Designing an antibody Fv against a PARP-type domain

The target is a PARP-type domain-containing protein from Lachnospiraceae, and the sequence used may be one domain of it. The binding site is mostly loop, bordered by helix and strand, and rich in charged side chains.

Target sequence: MIELTDKKKKSLLEKYKERHGGCAICPGCKEYIRGSDELADVEYIKTKRGTEVFLHRGCFEKVWR

Starting Fv: VH: QVQLVQSGAEVKKPGASVKVSCKAFGYTFTFRKMHWVRQAPGQGLEWVGWINLSSGKTNYAQKFQGRVTMTRDTSISTAYMELSRLRSDDTAVYYCARSLPGETYETIWGQGTMVTVSS VL: DIQMTQSPSSVSASVGDRVTIACRASESVKYDLNWYQQRPGKAPQLLIYAASRLVSGVPSRFSGSGSGTDFTLTINSLQPEDFATYYCQQDDTYPLTFGGGTKLEIK

This is the structural model for those sequences.
Amino acid sequence: MIELTDKKKKSLLEKYKERHGGCAICPGCKEYIRGSDELADVEYIKTKRGTEVFLHRGCFEKVWR
Amino acid sequence: QVQLVQSGAEVKKPGASVKVSCKAFGYTFTFRKMHWVRQAPGQGLEWVGWINLSSGKTNYAQKFQGRVTMTRDTSISTAYMELSRLRSDDTAVYYCARSLPGETYETIWGQGTMVTVSS
Amino acid sequence: DIQMTQSPSSVSASVGDRVTIACRASESVKYDLNWYQQRPGKAPQLLIYAASRLVSGVPSRFSGSGSGTDFTLTINSLQPEDFATYYCQQDDTYPLTFGGGTKLEIK
């Protein structure tokens, strides 16, 4: 996985939201990811098939690792 | 089900401090933010700040920076907001609030704590 | 700070009416706009998040729309329980800010 800057992570999140009706949902806790969320607490994963996933760091560590 | 129960009403003199508690019942106390919002009588809502219940990190509106301290005690599922150097315009109902995880995606608010500041 | 301006500040309406409430942000909040209902003497309750997403259990007569700076809450076929104060709130940028509220009164 490639570490992203907060600026790039923010840009990816905004573009994702545009494609998904303004909303990005963390698969771990099922809460939407807000513009006010601290980007250090948001993880981004792009799967081999190109599926983009945003999730909260606490959820990443508990669900994915 | 998750419920937030706040401490009782307080009457304070200008210059004093107040500490409001917010006790969570149910399963989801940690790793999410607890927000504090106040509402002066007959007025709208004003965000005071949040505390991350897992890390203890805080974020305060600049208006309250230096006068507010938010803490939590995870062993008793309780968040606290302390406001110092009280003024009459701090008179308000203070609410704690958090989001619920899962399919419902709703918020839970405490019942509110009236803080009255008068000389 | 992002200022949130609601209009109207109050509206008088009858059961069965359609009511539209506007919320304008002083700068773009993208989709990060929430709507709350507050009944007298009660804490606020979330109705709509991410501009248009209804909270589970909220009746379908409520709808939200908009993005960027201009947002609308619509209530179709008002019911007696809908007479309350409604607040918009942005959560794009700190500090989080609320609109001034719209009081919906029975005619």

Binder residues are always labelled heavy or light, and numbering is sequential along each chain. All structures here are predicted, and all effects on binding are computed from them rather than measured. Each round alters the template, meaning the best design so far.

The first round tries heavy L100→Y + light R53→D. Heavy L100, in CDR-H3, only grazes target E31, while light R53, in CDR-L2, hydrogen-bonds to the backbone of target H20 and rests against C23. Given these swaps, the model expects diminished binding, and the template stays. No reliable pose emerges, so the contacts cannot explain the loss, and neither swap can be singled out.

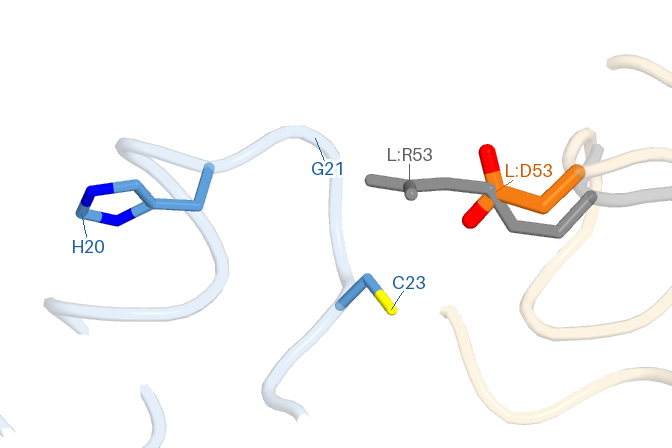
Light R53→D beside target H20, G21 and C23, with the old side chain gray, the new one orange and target residues blue. These views use one predicted model apiece and draw its polar contacts as dashes; the discussion ignores those that don't recur across predictions.

Round two tries heavy K33→Y in CDR-H1, where the lysine forms a salt bridge with target D37. The variant is predicted to be a better binder and becomes the template. The tyrosine lies against target E38 and hydrogen-bonds to both its side chain and its backbone. Heavy N52 also gains a hydrogen bond to target E38, heavy Y105 gains one to target R34, and heavy R32 takes over the bridge to target D37. The likely benefit is that the binder engages a second acidic residue more closely without abandoning the first.

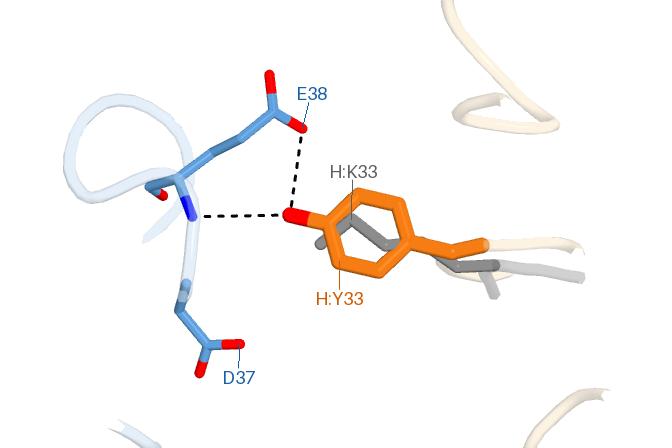
Heavy K33→Y beside target D37 and E38.

Round three tries light D92→L in CDR-L3, where the aspartate shares a backbone-to-backbone hydrogen bond with target S36. With leucine installed, the binder is predicted to be equivalent, and the swap is not kept. The bond survives, as it needs no particular side chain. Heavy Y33 loses its contacts with target E38 at no evident cost, a caution against leaning too hard on any one modelled contact.

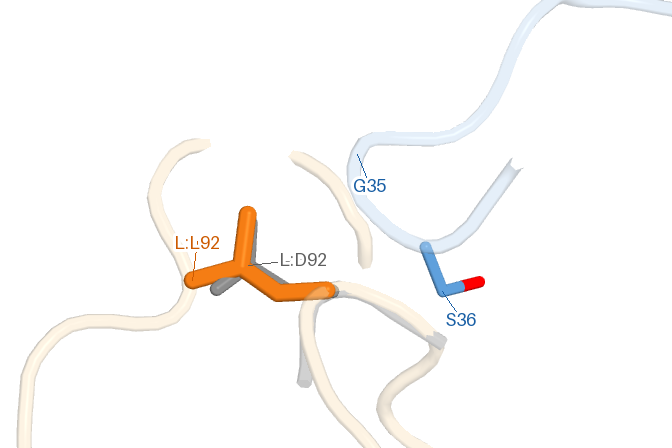
Light D92→L beside target G35 and S36.

Round four tries light D32→S + light D91→P. Light D32, in CDR-L1, forms a salt bridge with target K17, touches R34 and hydrogen-bonds to the G35 backbone. Light D91, in CDR-L3, forms a salt bridge with target R34 and hydrogen-bonds to target Y32 and S36. The variant is expected to bind less avidly than the template and is dropped. The pose shifts, with the serine bonding to the backbone of target G22 and the proline meeting target Y32 and R34. Losing both salt bridges is a plausible cause, as is proline's lack of a backbone NH, but the two swaps are not separated here.

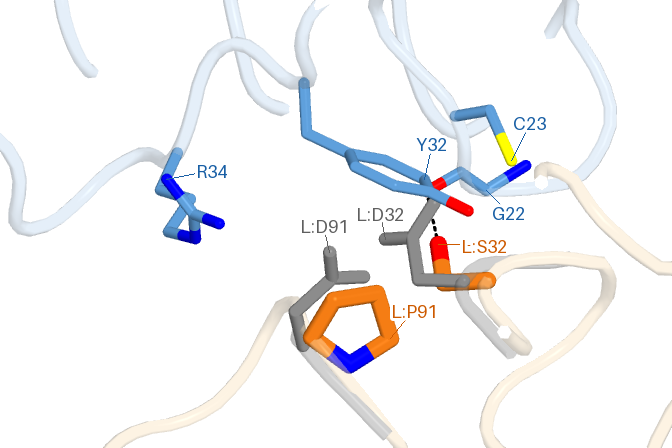
Light D32→S + light D91→P near target G22, C23, Y32 and R34, with the old binder laid onto the new pose.

Round five tries heavy R32→Y in CDR-H1. The arginine forms salt bridges with target E31 and D37 and a hydrogen bond with H56, though it sits near the like charge of target R34. Given this swap, the model expects weaker binding, so the arginine stays. The tyrosine merely rests on target C29 and E31, and several neighbouring contacts with target E38 disappear. A neutral ring probably cannot replace a positive charge between two acids.

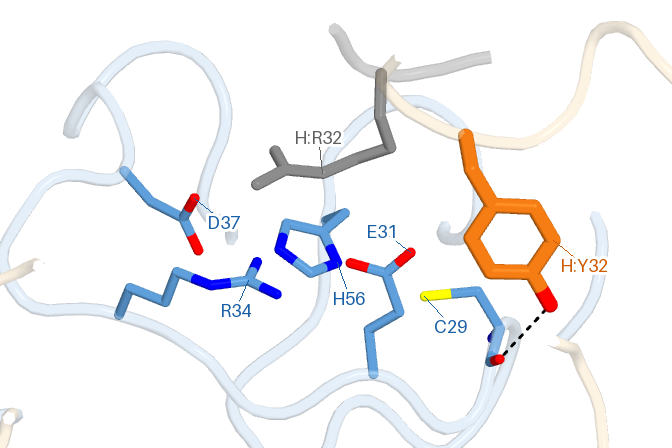
Heavy R32→Y among target C29, E31, R34, D37 and H56.

Round six tries light Y49→L, at a framework position that leans on target Y32. In the prediction it looks neither better nor worse, and the template is unchanged. Leucine covers the same target ring, which suggests that nonpolar contact is enough here.

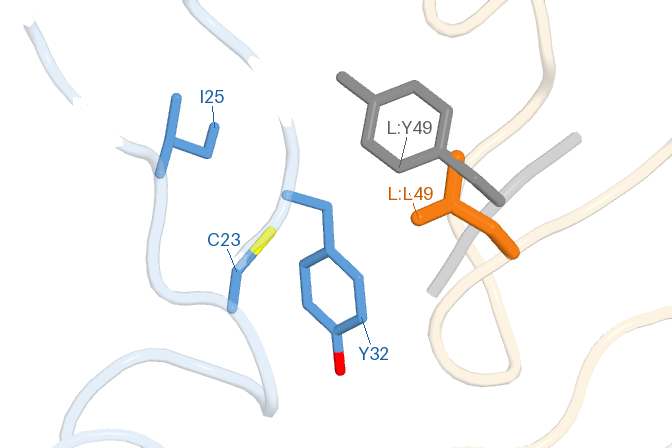
Light Y49→L beside target C23, I25 and Y32.

Round seven tries heavy E103→W in CDR-H3, where the glutamate just brushes target K30. With tryptophan installed, the binder is predicted to be inferior, and the glutamate is retained. The new ring does lie against target K30, and heavy G102 gains a backbone bond to target C29, so the contacts do not explain the loss. Perhaps a negative charge near the lysine is worth more than added bulk.

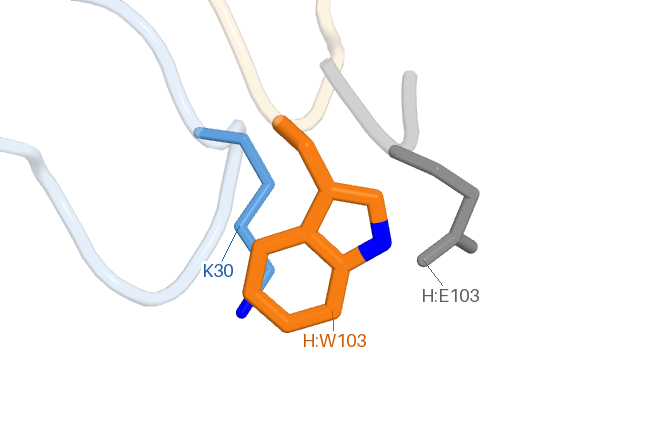
Heavy E103→W beside target K30, with the old binder laid onto the new pose.

Round eight tries heavy L100→I, at a CDR-H3 position that now scarcely reaches target C29. The variant is expected to bind about as well as the template and is not adopted. Isoleucine finds no consistent partner, so there is probably little contact to gain or lose between these isomers.

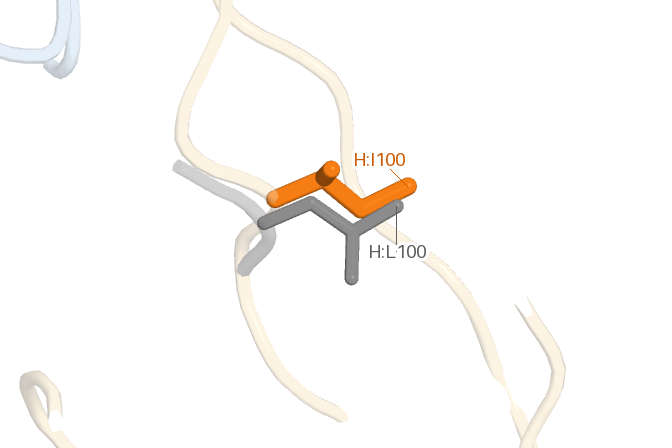
Heavy L100→I, with no target residue close enough to draw.

Round nine tries heavy Y105→H + light D92→Y. Heavy Y105, in CDR-H3, lies against target E31 and Y32 and hydrogen-bonds to R34, while light D92 has its backbone bond to target S36. Given this pair, the model expects improved binding, and both swaps enter the template. The histidine bonds to the backbone of target K30. Light Y92 keeps the bond to target S36 and reaches the target helix, where it touches and hydrogen-bonds to K10 and E14. That added reach, which leucine did not provide, is an attractive explanation, but the credit belongs to the pair.

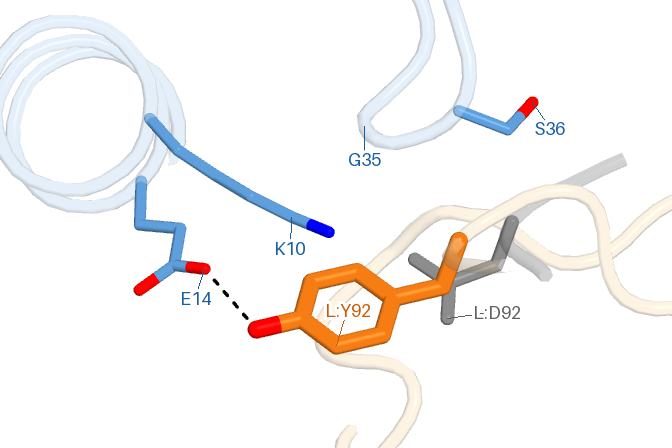
Light D92→Y beside target K10, E14, G35 and S36.

Round ten tries light Y94→N in CDR-L3, where the tyrosine rests on target S36 and hydrogen-bonds to its backbone. The modelled variant looks like a better binder and becomes the template. Asparagine keeps the hydrogen bond without the packing. Elsewhere, heavy F31 gains contact with target E31, and light R53 loses contact with target C23. A compact polar side chain may fit this loop more easily, though the contacts alone do not settle it.

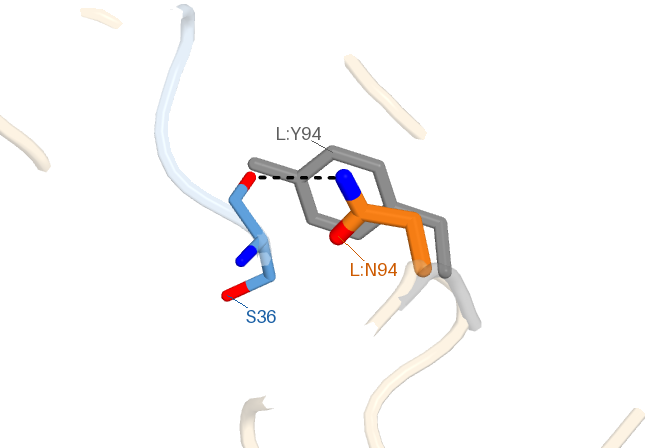
Light Y94→N beside target S36.

Round eleven tries light D32→L, replacing the CDR-L1 aspartate that pairs with target K17 and bonds to the G35 backbone. With leucine installed, the binder is predicted to be far inferior, and the swap is dropped. Leucine settles against target Y32 and makes neither polar contact. Light K30 and light Y31 also lose their hold on the helix at target E14 and E18, while heavy Y33 trades a hydrogen bond with target E38 for one with D41. The aspartate probably anchors CDR-L1 to the helix, which also fits round four.

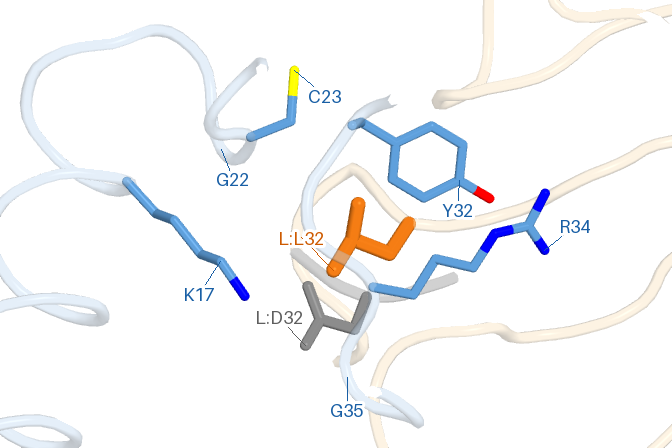
Light D32→L among target K17, G22, C23, Y32, R34 and G35.

Round twelve tries light T93→Q in CDR-L3, where the threonine only skims target K10 and S36. The variant is expected to bind about as well as the template, which stands. Despite its length, glutamine engages those residues no more closely.

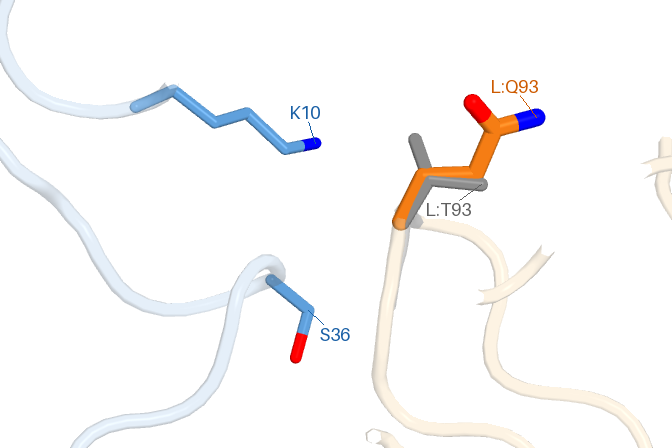
Light T93→Q beside target K10 and S36.

Round thirteen tries light T93→S, trimming the same lightly engaged threonine. Given this swap, the model expects unaltered binding, and threonine stays. Serine also just grazes target K10 and S36, so the side chain here seems to contribute little.

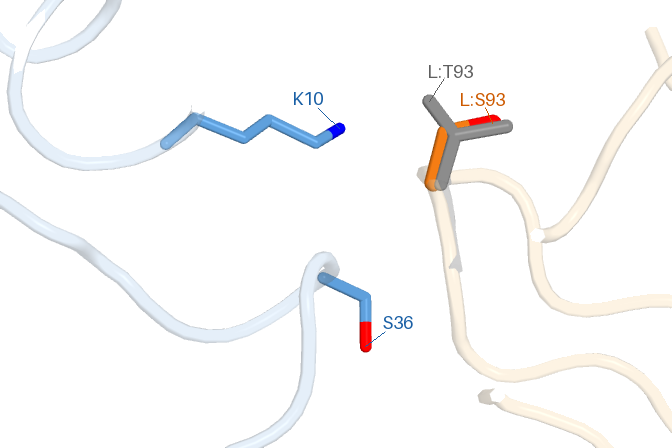
Light T93→S beside target K10 and S36.

Round fourteen tries heavy F31→M in CDR-H1, where the ring lies on target C29 and E31. The modelled variant looks like neither a better nor a worse binder and is set aside. Methionine touches only target C29. The heavy chain loses polar contacts with target E31 and D37, while the light chain gains hydrogen bonds to target Y32, and these changes may offset each other.

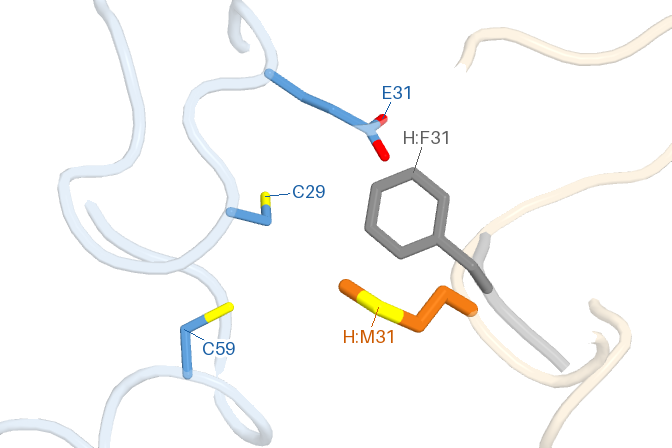
Heavy F31→M beside target C29, E31 and C59.

Round fifteen tries heavy H105→F, replacing the histidine that bonds to the backbone of target K30. With phenylalanine installed, the binder is predicted to be equivalent, so histidine remains. The new ring gives up that bond and rests on target E31 and Y32, much as the original tyrosine did. The histidine's bond therefore seems replaceable, which hints, without proving it, that light Y92 matters more in round nine.

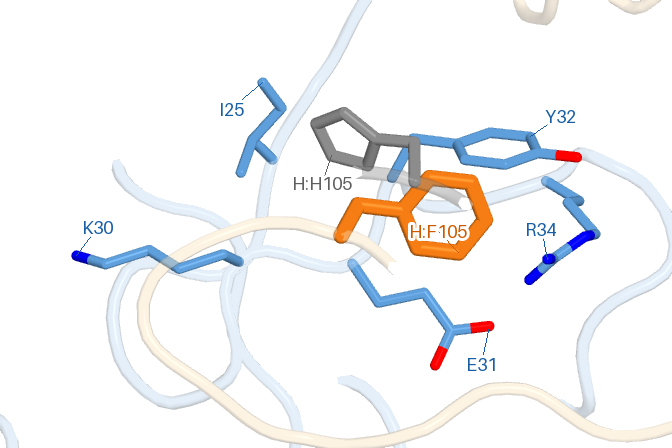
Heavy H105→F among target I25, K30, E31, Y32 and R34.

Round sixteen tries light Y49→L + light N94→E. The tyrosine leans on target Y32, and the asparagine bonds to the backbone of target S36. The variant is expected to bind less avidly than the template and is dropped. Leucine again covers target Y32, but glutamate hardly reaches target S36, and light R53 loses its bond to the target H20 backbone. Because the leucine was neutral on an earlier template, suspicion falls on the glutamate, whose charged side chain cannot donate a hydrogen bond as tyrosine and asparagine can.

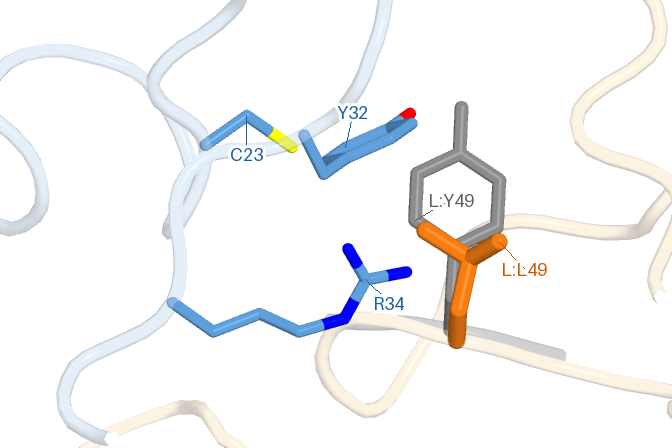
Light Y49→L beside target C23, Y32 and R34.

The best design is the template from round ten, carrying heavy K33→Y + heavy Y105→H + light D92→Y + light Y94→N. It is predicted to bind far better than the starting Fv, and its interface is modelled with confidence.

Final Fv: VH: QVQLVQSGAEVKKPGASVKVSCKAFGYTFTFRYMHWVRQAPGQGLEWVGWINLSSGKTNYAQKFQGRVTMTRDTSISTAYMELSRLRSDDTAVYYCARSLPGETHETIWGQGTMVTVSS VL: DIQMTQSPSSVSASVGDRVTIACRASESVKYDLNWYQQRPGKAPQLLIYAASRLVSGVPSRFSGSGSGTDFTLTINSLQPEDFATYYCQQDYTNPLTFGGGTKLEIK

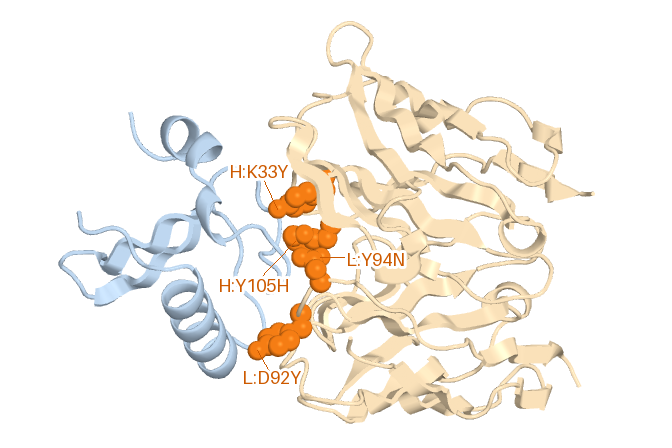
The whole final complex, with the target pale blue, the binder pale orange and side chains that differ from the start shown as orange spheres.

The predictions favor a binder that answers this target's charges. The clearest cases are aspartate at light 32, facing target K17, and arginine at heavy 32, near target E31 and D37. Light D91, facing target R34, also seems worth keeping, though it is never changed alone. Around these anchors, they favor tyrosine at heavy 33 against target E38, a small hydrogen-bond donor such as asparagine at light 94 for the target S36 backbone, and tyrosine at light 92 against the helix, together with histidine or phenylalanine at heavy 105.

Heavy 31, heavy 100 and light 49 each tolerate the nonpolar replacement tried alone, and light 93 accepts other neutral polar residues. The predictions argue against trading the charged anchors for neutral side chains or putting tryptophan in place of heavy E103. Less certainly, since each comes from a paired swap, they disfavor proline at light 91, tyrosine at heavy 100, and acids at light 53 or light 94.